The target was a PRC-barrel domain-containing protein from Actinomycetes, possibly a single domain of it.

Target sequence: MLFSEATGRTVISTSTAETVGTVAGLLIDAATARIVAVQLKKTSGNGDTLHWPDLTSFGADRVTVPNADVVTTATGTAADLGTKSTELLGKRLLTDAGTEIGTVDDIDFDPASGVVIALRTRDGAVDGDRLIGCGSYAVIVKHS

Starting nanobody, numbered sequentially along the chain: EVQLVESGGGLVQAGGSLRLSCVASGIPIEEYALAWYRQPPGNERDWVATIVGRSTTYADSVKGRFTVSRDNAKNTLYLQMNSLEPEDTATYYCWDMEQGIWGQGTLVTVSS

Backbone model:
């Protein structure tokens, strides 16, 4: 599933069938190449963060959760990542040998597991298992 | 604010050794991709070595002679340079590759 296709997707509570919010972003732990949380907008409460384990399903049409209470403020890894960088799209892509190989145009992820499958560039895809770091300046991958 | 400050440069004879230090503030260095670069007089900056987590990577020209390491308690990155050659003469920089922050550099001159 592409991150660009996931943005704007409605989040629905299965217990009430009501809208909880909409997908605004994904928090990715570059060290593990996994989505740790979904950032939401238009939420009814004070929280804007949906931690990955609290999802019921990341579906093709909508995201589902058990209830609105799983949307909270960021904790654990998700809170820590909020201080490094939250924007991967458009970011420089550097190898660990210091070579710039393009920019991140999109992210392909597995909606069942939250694993980053690939980073998409103009010149092709970089396997998600090469991902090792991400900051405000660049996403870092193994030069392989 | 992230800052990187290099030190330990100087004049050394060929075959000698130096250890460069890069003291970081504003980040815990063990959590970031950090690199050493060097700029020979009149040339562009060249990549020397990178450390990410427990992984290290070296340019072919320095493999077996240079070792990158860090001391997390001192928040300091090191470059141990052995068997120095005149071609190693450069200003050496540490770089936070994730945030794009450069140090001010430290000059190493290797005399024949």
């Amino acid at each position: 599933m592409l991150f660009s296709e996931a943005t704007g997707r409605t989040v629905i509570s299965t217990s009430t069938a009501e809208t909880v919010g909409t997908v605004a972003g994904l928090l990715i732990d570059a060290a593990t190449a996994r989505i740790v949380a979904v950032q939401l907008k238009k939420t009814s409460g004070n929280g804007d963060t949906l931690h990955w384990p609290d999802l019921t399903s990341f579906g093709a049409d909508r995201v589902t959760v058990p209830n609105a209470d799983v949307v909270t403020t960021a904790t654990g890894t998700a809170a820590d990542l909020g201080t490094k960088s939250t924007e991967l799209l458009g970011k420089r892509l550097l190898t660990d040998a210091g070579t710039e190989i393009g920019t991140v145009d999109d992210i392909d992820f597995d909606p069942a597991s939250g694993v980053v499958i690939a980073l998409r560039t103009r010149d092709g895809a970089v396997d998600g298992d090469r991902l090792i770091g991400c900051g405000s300046y660049a996403v870092i991958v193994k030069h392989s | 604010e992230v800052q990187l400050v290099e030190s330990g440069g100087g004049l050394v004879q060929a075959g000698g050794s130096l250890r460069l230090s890069c003291v970081a503030s504003g980040i815990p260095i063990e959590e970031y991709a950090l690199a050493w670069y060097r700029q020979p007089p009149g040339n562009e900056r060249d990549w020397v070595a990178t450390i990410v987590g427990r992984s290290t990577t070296y340019a072919d020209s320095v493999k077996g002679r240079f070792t990158v390491s860090r001391d997390n308690a001192k928040n300091t990155l090191y470059l141990q340079m052995n068997s120095l050659e005149p071609e190693d003469t450069a200003t050496y920089y540490c770089w936070d590759m994730e945030q794009g922050i450069w140090g001010q550099g430290t000059l190493v001159t290797v005399s024949s």

Every structure and effect here was computed, not measured, with effects drawn from comparisons of predicted interfaces.

The first mutant paired E31D in CDR1 with Q99L in CDR3, and it was predicted to bind more tightly than the starting design. Binder Asp31 kept its backbone hydrogen bond to target Lys84, and Leu99 only grazed target Ser136 and Tyr137, as glutamine had. The contacts did not explain the gain. This mutant became the parent, the best design so far and the base for further swaps.

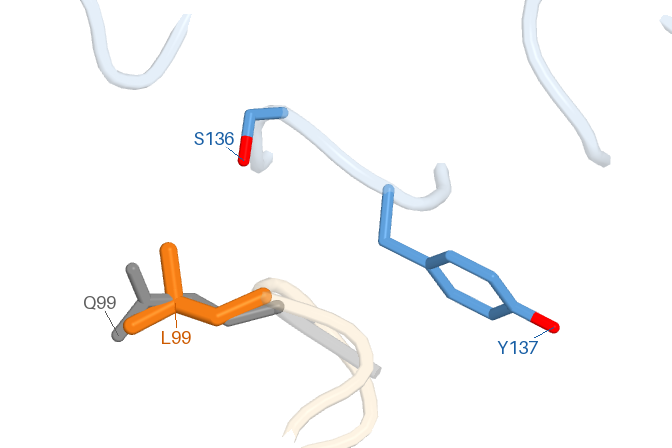
Q99L beside target Ser136 and Tyr137, with the old side chain gray, the new one orange and target residues blue. Here and below, any dashes link polar atoms that lie close in one sampled model; the discussion ignores those that don't recur across predictions.

In the model, Y32K with V52D appeared to compromise binding severely. The parent's Tyr32 had rested against target Lys84, and its Val52 against target Ile132, but the mutant could not be placed reliably. A lysine facing another lysine and a carboxylate on a hydrophobic surface were both plausible causes.

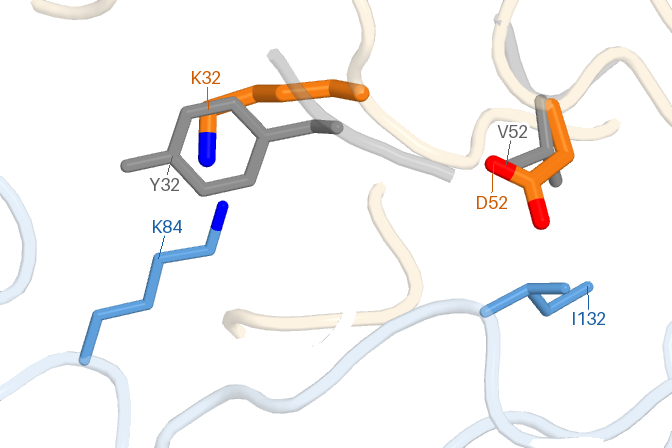
V52D and Y32K laid onto the parent's pose, with target Lys84 and Ile132.

Following P28N in CDR1 and S55G in CDR2, the binder was expected to hold the target much more tightly. Neither position had made a steady contact, and afterwards Gly55 merely brushed target Ile132, but the pose shifted. Binder Asp31 and Tyr32 left target Lys84 for Ser136, where Asp31 formed backbone hydrogen bonds, and binder Trp95 came away from target Leu94. Altered loop flexibility may have allowed the move, though neither swap could be credited alone. This mutant became the parent.

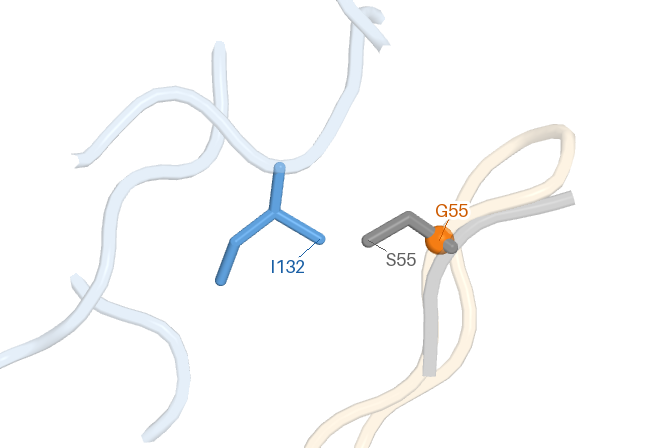
S55G near target Ile132, with the old binder laid onto the new pose.

T50V, R54M and L99V together greatly weakened predicted binding and left no dependable pose. The parent's Thr50 had hydrogen-bonded to the backbone of target Asp96, its Arg54 had formed a salt bridge with target Asp29, and its Leu99 had lain against target Tyr137. Removing a hydroxyl and a charge probably sacrificed both polar links, while valine offered less reach at 99.

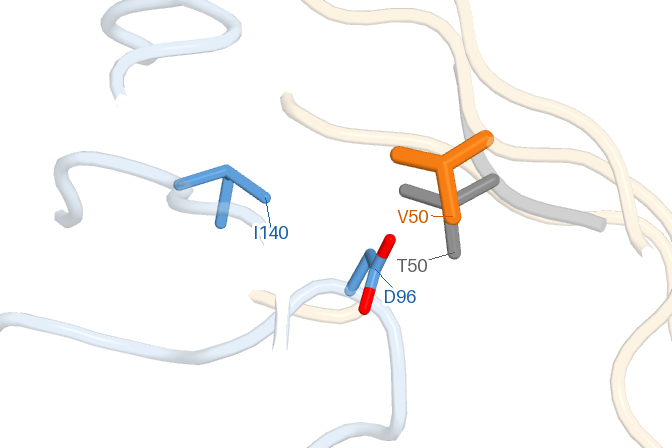
T50V with target Asp96 and Ile140.

The main point about Y32K with T57E was a large predicted loss of binding. Binder Lys32 kept the contact with target Tyr137 but not Ser136. Binder Glu57 lay against target Ile132 and Lys142, giving up threonine's hydrogen bond to Asp96, an acid likely to repel it. The framework's Tyr37 and Trp47 also lost hydrogen bonds to the target backbone, and binder Asp31 lost one to Ser136.

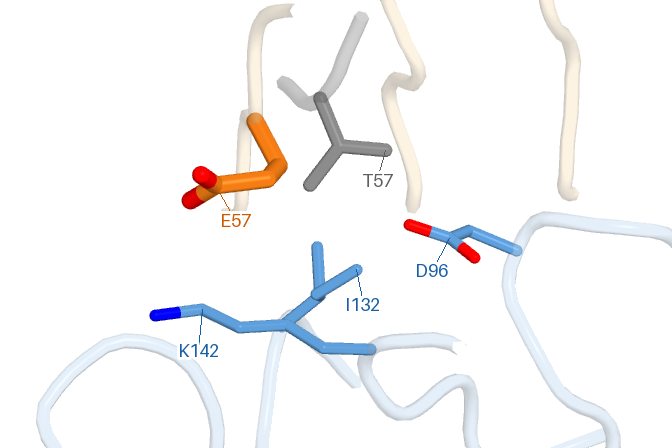
T57E among target Asp96, Ile132 and Lys142.

By the prediction, E30K with G55K compromised binding badly. Binder position 30 lost only a glancing contact with target Lys84, and Lys55 gained a salt bridge to target Asp96. However, binder Arg54 lost its bridge to target Asp29, and binder Thr57 left Ile132. The new ion pair may have come at the cost of CDR2's wider fit.

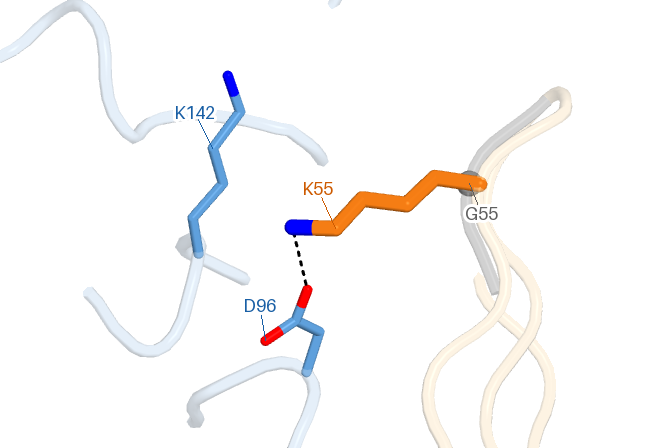
G55K with target Asp96 and Lys142, the old binder laid onto the new pose.

After A33M and T50K, the binder was expected to bind far less tightly, and its placement became uncertain. The parent's Ala33 had sat against target Ile140, and its Thr50 against target Asp96. Both replacements were much longer, so crowding seemed likely, even with lysine's charge complementing the aspartate.

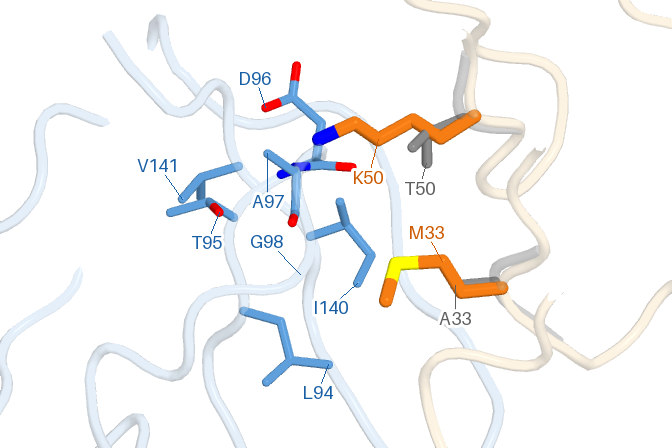
A33M and T50K laid onto the parent's pose, near target Asp96, Ala97 and Ile140.

V52T in CDR2 and E98R in CDR3 sharply weakened modelled binding, with no trustworthy pose. The parent's Val52 had nestled among target Ile132, Gly133, Cys134 and Ile140, a largely nonpolar patch ill suited to a hydroxyl. Its Glu98 had hydrogen-bonded to the backbone of target Ser136, Tyr137 and Ala138. Backbone NH groups suit a carboxylate, and arginine probably could not stand in for it.

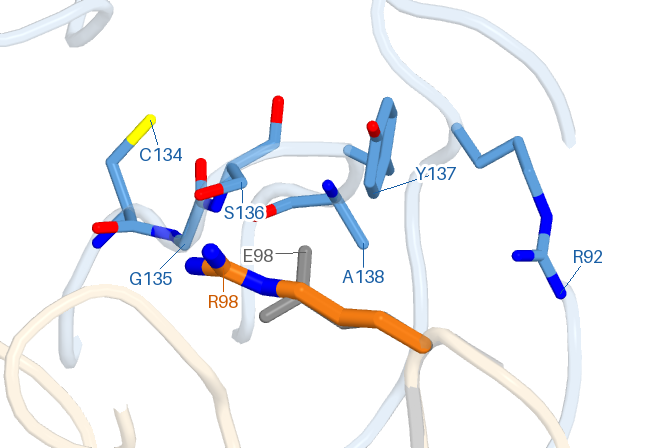
E98R laid onto the parent's pose, with target Arg92 and Gly135 through Ala138.

The notable thing about E30M, T57S and G100D was that together they strengthened the predicted interaction. Binder Ser57 kept the hydrogen bond to target Asp96 while dropping threonine's contact with Ile132, so the hydroxyl seemed to matter more than the methyl. Binder Met30 and Asp100 made no lasting contacts, and the gain had no evident structural explanation. All three swaps passed into the new parent.

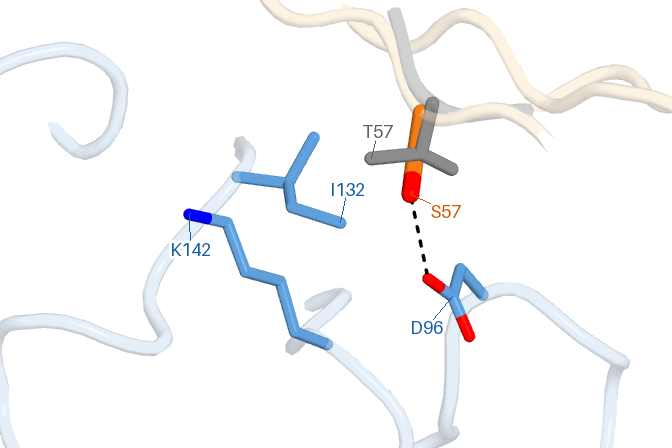
T57S with target Asp96, Ile132 and Lys142.

As modelled, Y32F with E98Q appeared to undermine binding heavily, although both swaps were conservative. Binder Phe32 still met target Tyr137 but no longer Ser136. Binder Gln98 retained only the hydrogen bond to target Ala138, losing those to Arg92, Ser136 and Tyr137, and binder Trp47 and Arg54 also shed contacts. A neutral amide seemed a poor substitute for the carboxylate, though the missing tyrosine hydroxyl may have contributed.

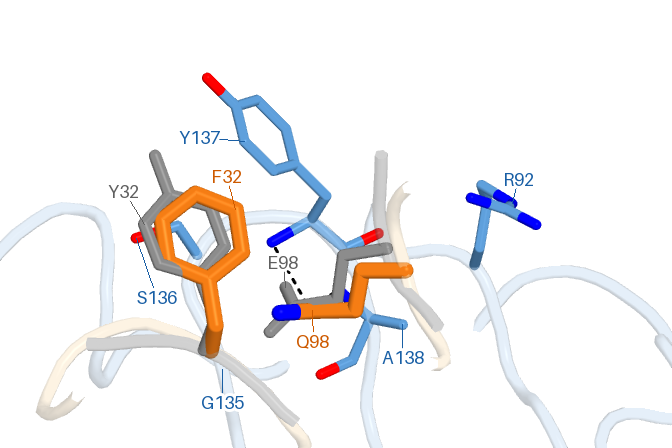
E98Q and Y32F with target Arg92 and Gly135 through Ala138.

With S57P and L99R, the binder was predicted to bind much more weakly, and no convincing pose emerged. Proline removed the hydroxyl that had bonded to target Asp96 and may have distorted CDR2. Arginine put a charge where the binder's leucine had leaned on target Tyr137.

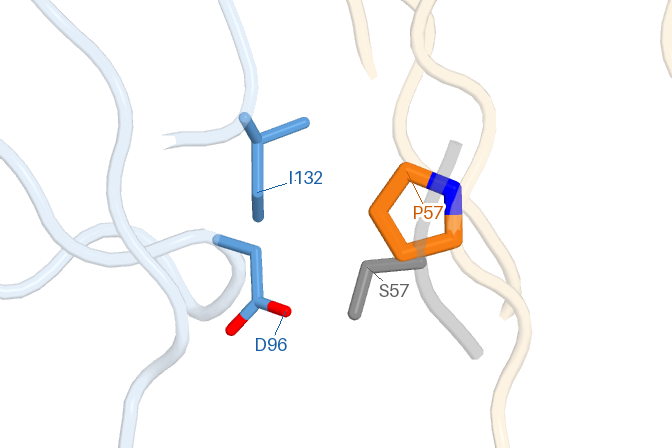
S57P near target Asp96 and Ile132.

Two CDR2 swaps, V52L and S57V, greatly reduced computed binding. Binder Leu52 reached target Gly135 but lost Ile132, suggesting that the larger side chain sat differently in the patch. Binder Val57 touched target Asp96 and Ile132 but could not supply serine's hydrogen bond, and binder Arg54 slipped off target Ala31.

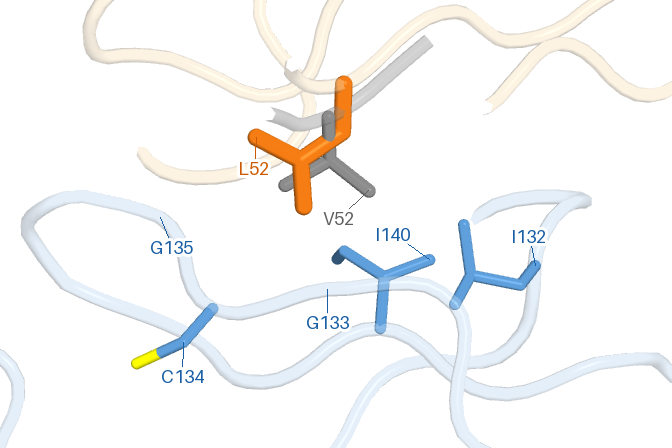
V52L with target Ile132 through Gly135 and Ile140.

The thing to know about S57R with W95Y was that the predicted interaction became far weaker. Binder Arg57 formed a salt bridge with target Asp96 but also came close to target Lys142, whose like charge may have offset the benefit. In CDR3, the smaller Tyr95 lost tryptophan's contact with target Gly98.

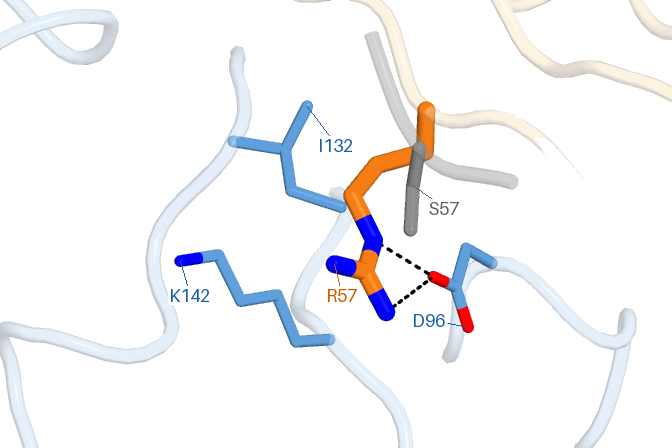
S57R among target Asp96, Ile132 and Lys142.

In the calculation, D31E, S57T and L99N appeared to impair binding severely. Binder Glu31 preserved the backbone bonds to target Ser136, but polar Asn99 hardly reached target Tyr137, and binder Trp47 lost target Ala97. Binder Thr57 lay on target Ile132 without bonding to Asp96. Threonine had made that bond in an earlier parent, so its effect seemed to depend on the surrounding sequence.

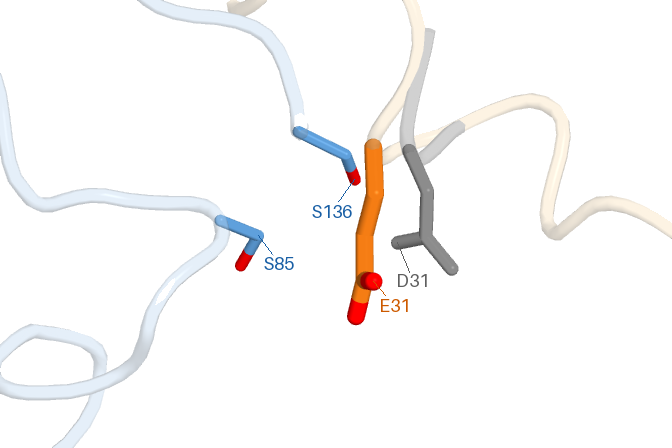
D31E with target Ser85 and Ser136.

Following D31N, T50R and T56S, the binder was expected to bind far less well and had no reliable pose. The parent's Asp31 had engaged target Ser136 through its backbone, and its Thr56 had only skimmed target Ile132. That made Arg50 the likeliest culprit, a bulky residue replacing the compact hydrogen-bond partner of target Asp96, though it was not tested alone.

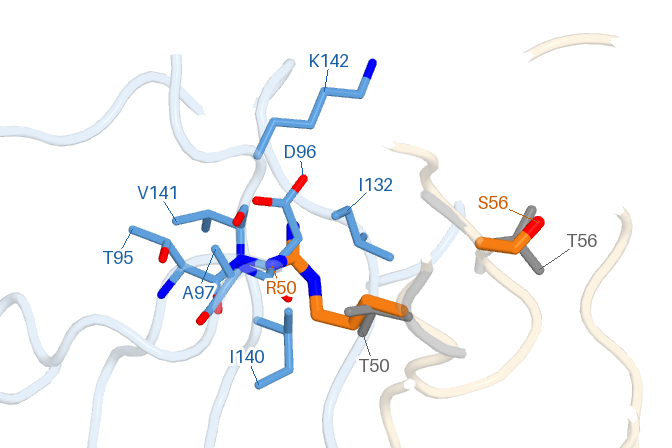
T50R and T56S laid onto the parent's pose, near target Asp96, Ile132 and Ile140.

R54Y in CDR2 and M97S in CDR3 weakened predicted binding. Binder Tyr54 stayed against target Ala31 and replaced the salt bridge to Asp29 with a hydrogen bond. Binder Ser97 lost methionine's contact with target Asp96 and made only faint ones nearby. Keeping a polar link to Asp29 may have limited the damage.

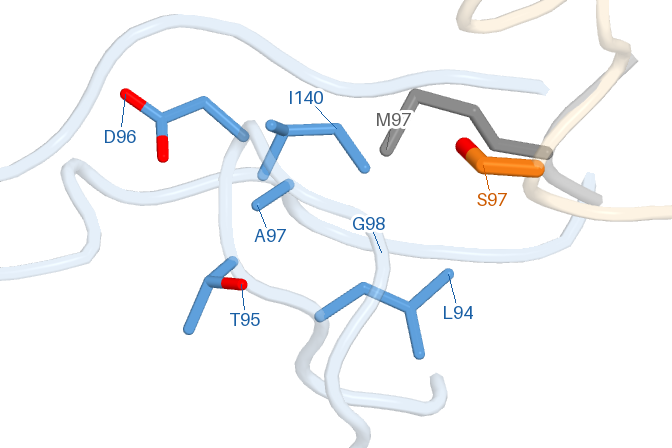
M97S with target Leu94 through Gly98 and Ile140.

The upshot of R54G with S57I was a much weaker modelled interaction. Binder Gly54 gave up the bridge to target Asp29 and scarcely met Ala31, while binder Ile57 exchanged the hydrogen bond to target Asp96 for contacts with Ile132 and Lys142. Binder Trp47 and Thr50 lost contacts too. Although binder Met97 gained target Ile140, the added packing apparently could not replace the polar links.

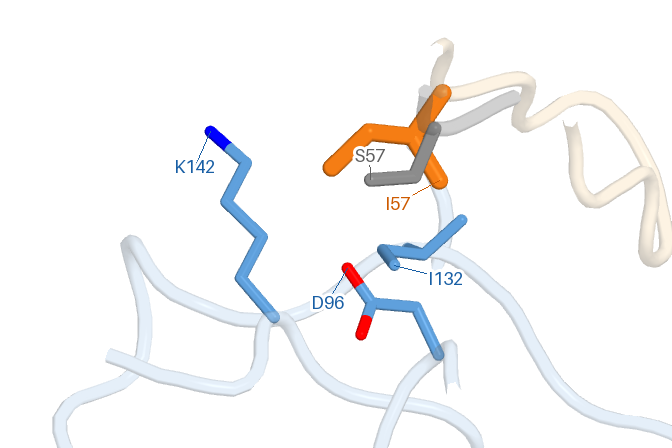
S57I with target Asp96, Ile132 and Lys142.

The best design carried P28N, E30M, E31D, S55G, T57S, Q99L and G100D. It was predicted to bind far better than the start, with a confidently modelled interface.

Final sequence: EVQLVESGGGLVQAGGSLRLSCVASGINIMDYALAWYRQPPGNERDWVATIVGRGTSYADSVKGRFTVSRDNAKNTLYLQMNSLEPEDTATYYCWDMELDIWGQGTLVTVSS

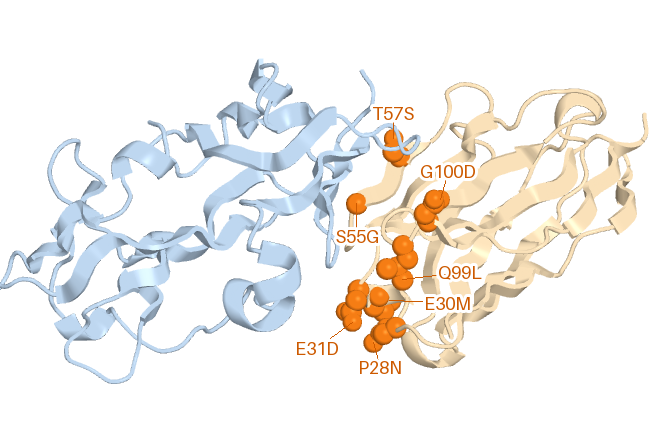
The final complex, with the target pale blue, the binder pale orange and side chains that differ from the start as orange spheres.

Overall, the predictions favored a binder that gripped two target loops, though swaps always came in groups and single-residue preferences remained inferences. At the loop from Gly135 to Tyr137, they favored the binder's Glu98 carboxylate against the backbone, with Tyr32 and Leu99 on the Tyr137 ring and the backbone of Asp31 bonded to Ser136. At the loop from Asp96 to Gly98, they favored small hydroxyl residues at binder positions 50 and 57, supported by Tyr37, Trp47, Trp95 and Met97. The hydrophobic patch around target Ile132 and Ile140 suited the binder's compact Ala33 and Val52, and target Asp29 suited Arg54, with glycine next to it at 55.

The predictions argued against enlarging binder positions 33, 50 or 52, making 52 or 99 polar, and removing the charge at 54 or 98. They also disfavored trading the hydroxyl at 57 for hydrophobic bulk. Target Asp96 looked like an inviting salt-bridge partner, but every mutant with lysine or arginine at binder position 50, 55 or 57 was predicted to bind far worse.